Interviewer: What surface does this minibinder cover?

Designer: Its target is a polymerase nucleotidyl transferase domain-containing protein from Alphaproteobacteria. The binder covers a helical face rich in aromatic side chains, a neighboring strand and loops bearing charged residues. All structures and binding outcomes here are computed predictions, not measurements.

Interviewer: The target sequence is: MEKDAVIAKLREHEGELRAAGVQALSLFGSVARGDANEQSDVDVVVQLDDDVMGRGFDYFGSLAALKEKLEFILGKPVDIVSEPIHKPRLAKEIAKDRTLAF

The starting binder is: SKKMKMKLDIDADDPEEGEEKQFEEVEVEVTPESKLNVDSRFAKVRKFALSQVRNHPKMKKQIRKQLREYKKEYLSLIDELKNQ

Modelled complex:
């Protein structure tokens, strides 16, 4: 799935994703660079609403549910990075490629 | 009640070349009743964490080790509360 098609699909479901706690969503990695293939995962970086996601163990449950929702929407495996990004090299890599979906 | 911080280090830098994965840090509450749900609570964390590193055997091993250690700490804190 090409970058523009992924973004269009994510925007189609923006309301549902915002209700699930996503305040902003960007692509990075191979899809954002345009060198993904049919076996590629979709890498996303998200700004999350703490009030919706919950705390402690519930936060991980919410992350798992969000991951499954994104995988259903896109039909591909999805890897989530939540902001703020704490690791300097990861932040630099994401900044090179990130493309805002919403 | 007591609180425990968990920091999952999903970092494959050391000792391998590879992708860097960001950790998640949360604070969980510990009560005498927490023992009833230990397995289901840690299963949620394990499922998410392992799914994020599914193609990285060394990261999976690191995550499993970290979760075993946190679970031991969690159970120890529960025992402390029950002995007070």

What does the mutation Phe42Trp do in the binder's first helix?

Designer: Phe42 rests against target Phe57. The variant is expected to be a weaker binder. Tryptophan still meets Phe57, but binder Met6 no longer does, so the larger ring may disturb its neighbors.

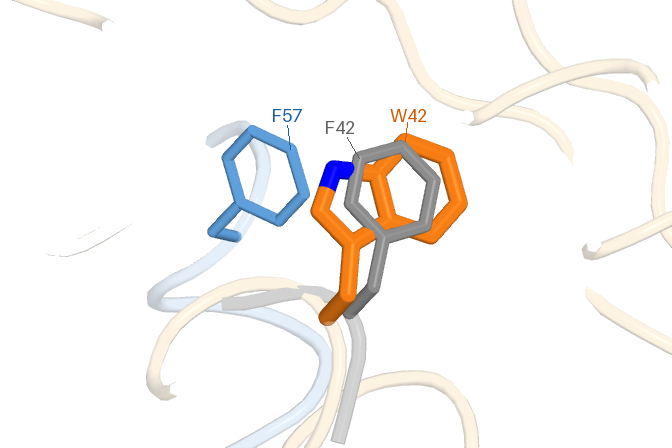
Phe42Trp beside target Phe57, with the old side chain gray, the new one orange and target residues blue. Here and below, any dashes link polar atoms that lie close in one sampled model; some don't hold up in repeat predictions, and the text doesn't count them.

Interviewer: And Glu24Arg, in a binder loop?

Designer: Glu24 hydrogen-bonds to target Tyr59 and Ser82 and lies against Tyr59, Phe60 and Leu63. Arginine is expected to make a far weaker binder. It bonds to target Ser82 and the Pro84 backbone but leaves the three hydrophobic residues, probably a poor exchange.

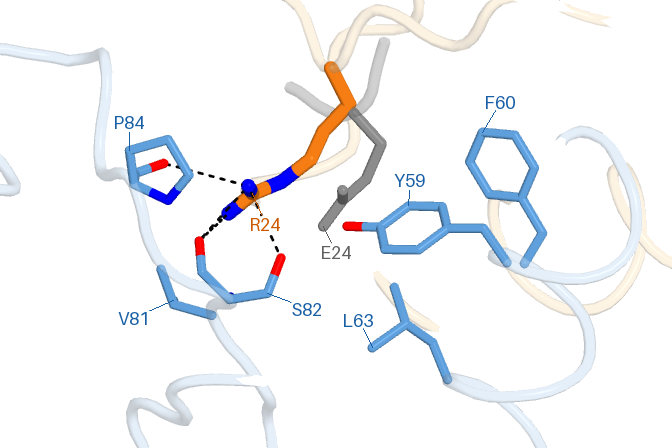
Glu24Arg with target Tyr59, Phe60, Leu63, Ser82 and Pro84.

Interviewer: What about Ile10Val?

Designer: Ile10, in a loop, has no steady contact with the target. This variant is expected to be a stronger binder and becomes the best design so far. Val10 makes a backbone hydrogen bond to target Lys87, although binder Asp11 loses its salt bridge there. The smaller side chain may let the loop settle differently.

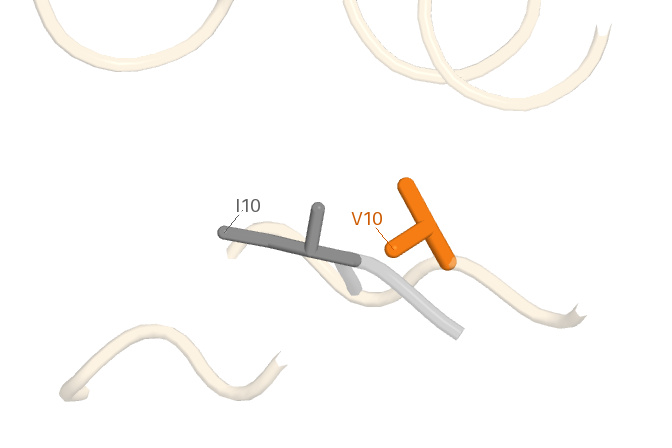
Ile10Val in close-up.

Interviewer: With Val10 carried forward, what does Asp9Tyr do?

Designer: Asp9 forms a salt bridge with target Lys87. A weaker binder is expected. Tyrosine finds no lasting partner, and binder Val10 loses its hydrogen bond, suggesting that the charge pair helps position this loop.

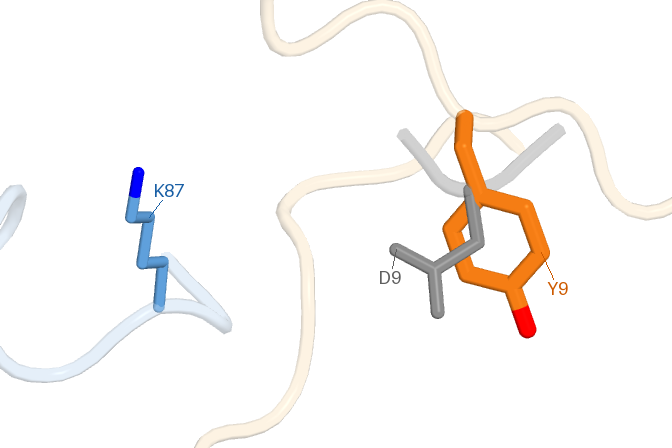
Asp9Tyr with target Lys87.

Interviewer: How does Phe48Trp fare in the first helix?

Designer: Phe48 nestles among target Phe60, Leu63, Ala64 and Lys67. The variant is expected to be a much weaker binder. Tryptophan keeps those contacts and adds target Ile80, but several binder links to target Lys87 disappear. Accommodating the bigger ring may shift the whole binder.

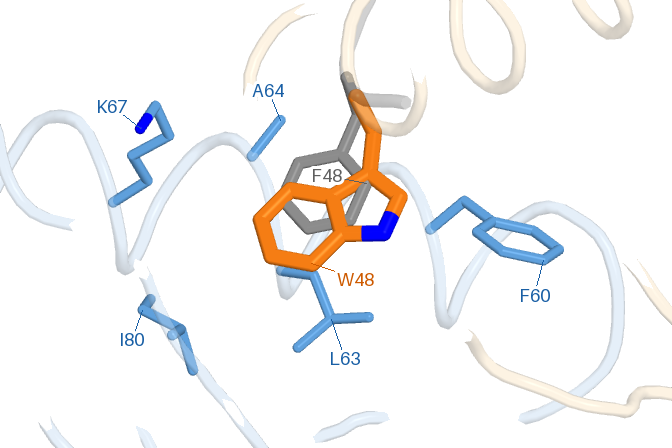
Phe48Trp among target Phe60, Leu63, Ala64, Lys67 and Ile80.

Interviewer: And Arg54Asn, in the loop after that helix?

Designer: Arg54 makes a salt bridge with target Asp41 and leans on Pro77. With asparagine, the design is expected to be a weaker binder. Both contacts vanish, presumably because the new side chain is short and uncharged.

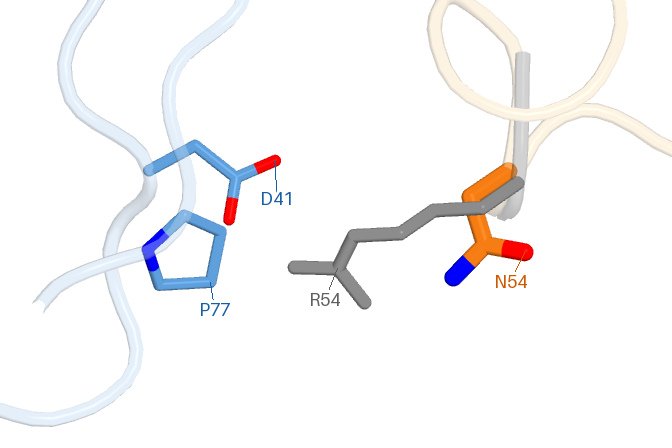
Arg54Asn with target Asp41 and Pro77.

Interviewer: What happens with Val10Trp?

Designer: Val10 bonds through its backbone to target Lys87. The mutation is expected to give a weaker binder. Tryptophan holds no steady target contact, and its bulk may keep the loop from the shape that bond requires.

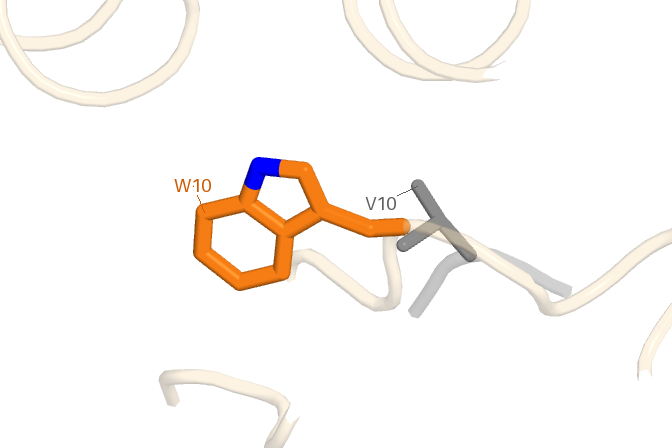
Val10Trp in close-up.

Interviewer: What about Val26Asn, on the binder's second strand?

Designer: Val26 covers target Gly56, Tyr59 and Phe60. Here a far weaker binder is expected. The variant cannot be placed reliably on the target, so its contacts are unknown. A polar amide is probably costly to bury against aromatic rings.

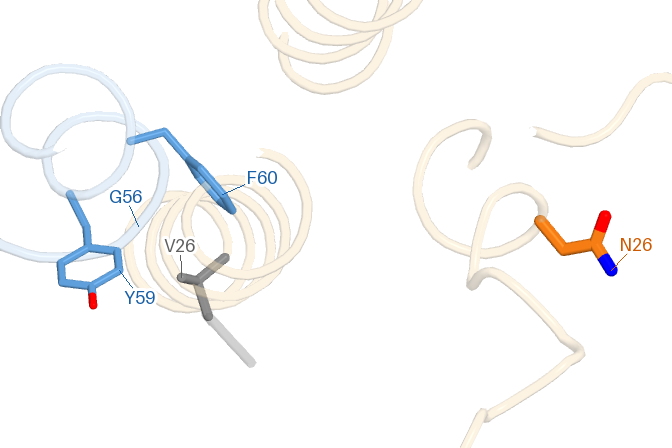
Val26Asn laid onto the earlier design's pose, with target Gly56, Tyr59 and Phe60.

Interviewer: And Glu27Arg, next door?

Designer: Glu27 only grazes target Gly56. The variant is expected to be a weaker binder. Arginine makes the same faint contact. Hydrogen bonds to target Lys87 and Leu90 are lost elsewhere, but the local contacts do not explain why.

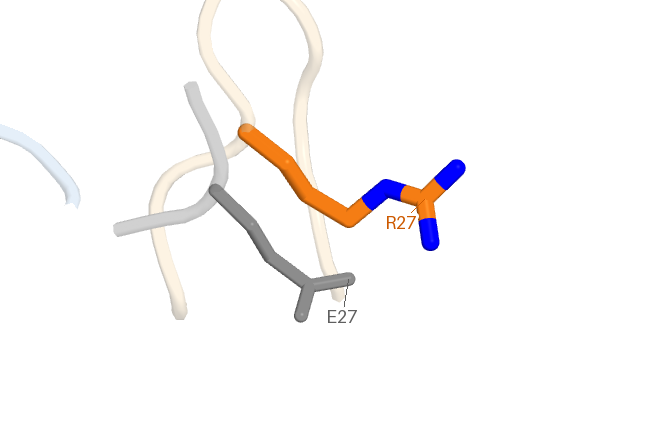
Glu27Arg in close-up.

Interviewer: How does Glu24Trp compare with the best design so far?

Designer: In that design, Glu24 touches target Tyr59 and hydrogen-bonds to Ser82. Tryptophan is expected to yield a much weaker binder. It reaches target Tyr59, Phe60 and Leu63, but binder Phe48 loses contact with Phe60, and backbone bonds to target Lys87 break. The large ring may crowd the patch.

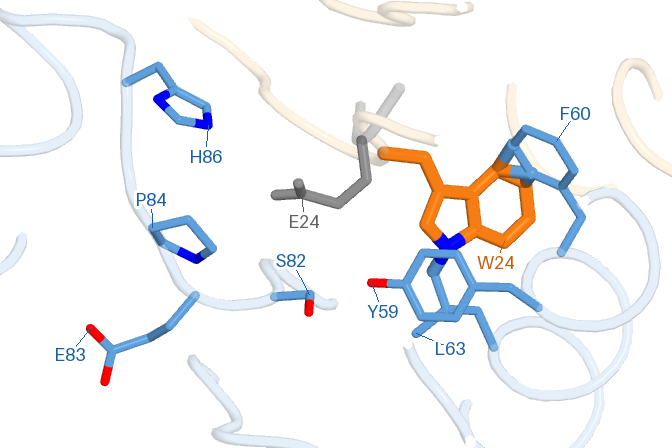
Glu24Trp with target residues including Tyr59, Phe60, Leu63 and Ser82.

Interviewer: What does Val26Ile do?

Designer: Val26 sits against target Gly56, Tyr59 and Phe60. The variant is expected to bind about equally well, so valine stays. Isoleucine retains Gly56 and Phe60, suggesting that a similar branched hydrophobic group suffices.

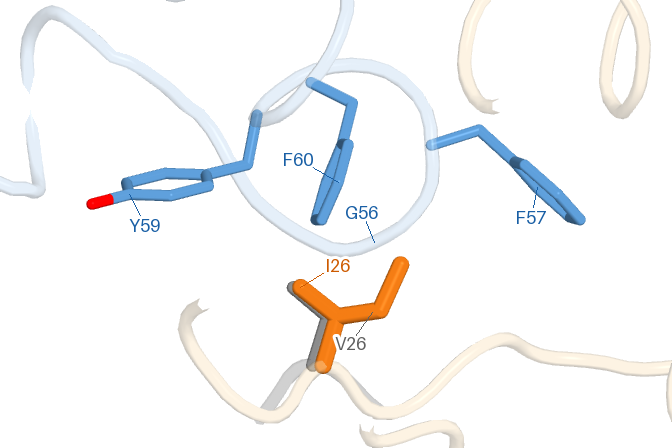
Val26Ile with target Gly56, Phe57, Tyr59 and Phe60.

Interviewer: And Arg54Phe?

Designer: Arg54 pairs with target Asp41 and touches Pro77. This design is expected to be a far weaker binder. No trustworthy bound arrangement emerges, but phenylalanine cannot form a salt bridge, which plausibly contributes.

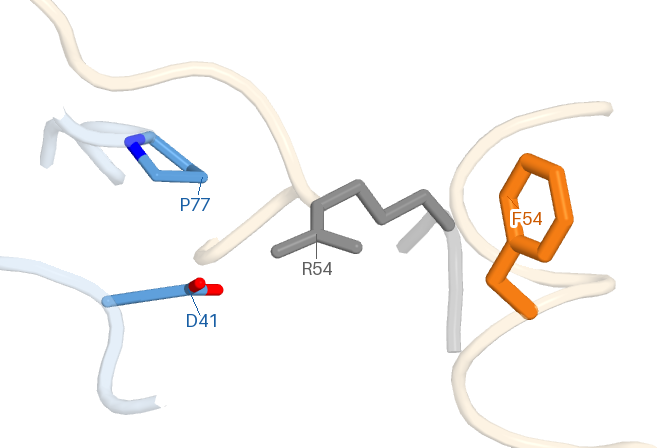
Arg54Phe laid onto the earlier design's pose, with target Asp41 and Pro77.

Interviewer: What about the loop mutation Glu20Ser?

Designer: Glu20 lies against target Lys87 and Arg89, forms a salt bridge with Arg89 and bonds to the Leu90 backbone. Predicted binding is essentially unchanged, and Glu20 stays. Serine merely brushes Lys87 and Leu90, so glutamate's contacts may add little, as often happens where water competes for polar groups.

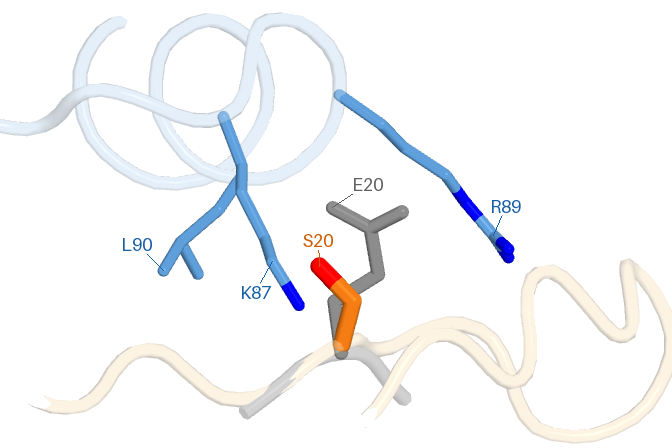
Glu20Ser with target Lys87, Arg89 and Leu90.

Interviewer: How does Arg54Lys fare?

Designer: Arg54 again starts out contacting target Asp41 and Pro77. Lysine is expected to make a weaker binder. It preserves the salt bridge but misses Pro77, so charge alone seems insufficient. Arginine's broad, flat tip may supply useful packing too.

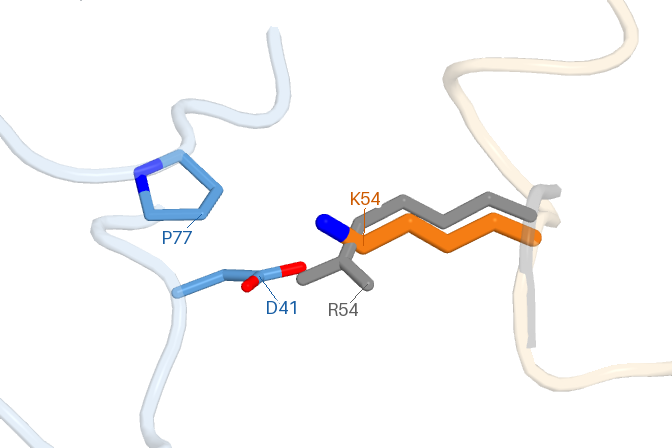
Arg54Lys with target Asp41 and Pro77.

Interviewer: And the trial of Glu24Pro?

Designer: Glu24 meets target Tyr59 and bonds to Ser82. The variant is expected to be a stronger binder and becomes the best design so far. Proline fits against target Tyr59, Phe60 and Leu63, while binder Lys44 and Lys47 gain salt bridges to target Asp58 and Glu68, respectively. Tryptophan reaches the same hydrophobic trio, so proline's advantage may be its compactness or its stiffening of the loop.

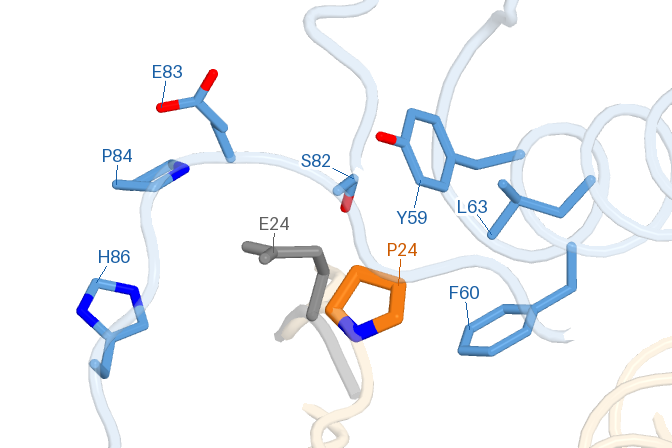
Glu24Pro with target residues including Tyr59, Phe60, Leu63 and Ser82.

Interviewer: With Val10 and Pro24 in place, what does Glu20Met do?

Designer: Glu20 now touches target Lys87 and Arg89 and bonds to the Leu90 backbone. The variant is expected to be neither a stronger nor a weaker binder, and is not kept. Methionine lies along Arg89 and Leu90, perhaps trading a hydrogen bond for comparable packing.

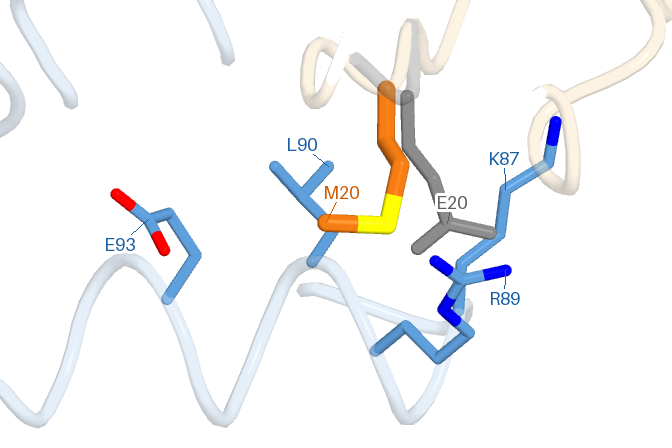
Glu20Met with target Lys87, Arg89, Leu90 and Glu93.

Interviewer: What about Glu27Lys?

Designer: Glu27 scarcely reaches target Gly56. A binder of similar strength is expected, so glutamate remains. Lysine is just as peripheral, which suggests that charge reversal alone does not account for the arginine result.

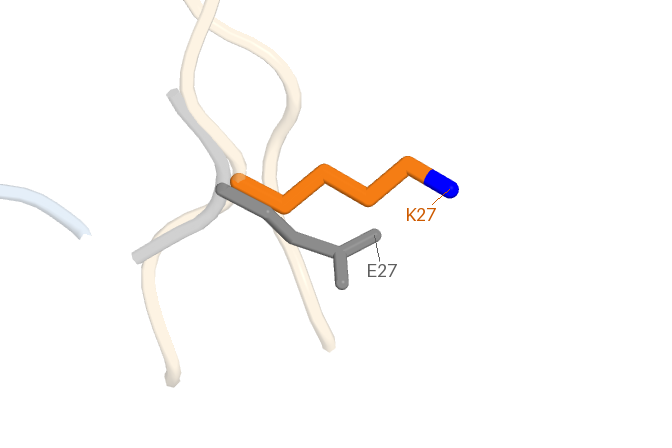
Glu27Lys in close-up.

Interviewer: And Glu20Leu?

Designer: Glu20 contacts target Lys87, Arg89 and the Leu90 backbone. Expected binding stays about level, and the mutation is not carried forward. Leucine rests on target Arg89 and Glu93 while nearby loop contacts rearrange, so this loop appears able to accommodate quite different side chains.

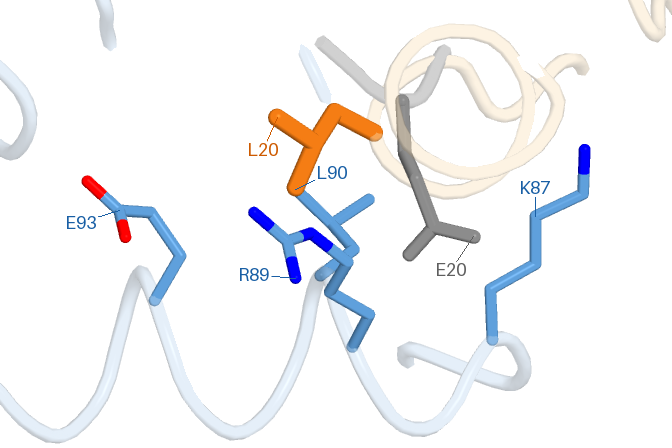
Glu20Leu with target Lys87, Arg89, Leu90 and Glu93.

Interviewer: Which design is best overall?

Designer: Ile10Val+Glu24Pro, which has a confidently modeled interface and is expected to be a far stronger binder than the start. Its sequence is: SKKMKMKLDVDADDPEEGEEKQFPEVEVEVTPESKLNVDSRFAKVRKFALSQVRNHPKMKKQIRKQLREYKKEYLSLIDELKNQ

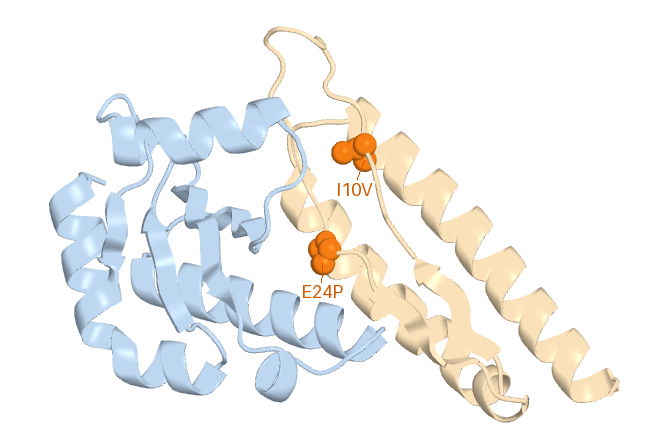
The final complex, with the target pale blue, the binder pale orange and the Ile10Val+Glu24Pro side chains as orange spheres.

Interviewer: What does this target want from a binder?

Designer: The predictions favor closely fitting hydrophobic groups over target Phe57, Tyr59, Phe60 and Leu63: proline at binder position 24, valine or isoleucine at 26, and phenylalanine at 42 and 48. Around that center, they favor binder Asp9 and a small Val10 to engage target Lys87, and binder Arg54 to reach both target Asp41 and Pro77. Binder position 20 tolerates every replacement tried, while 27 accepts lysine but fares worse with arginine.

They disfavor tryptophan at binder positions 10, 24, 42 and 48, even where it adds contacts. They also argue against putting Arg24 or Asn26 on the hydrophobic patch, or giving up the binder's charges at 9 and 54.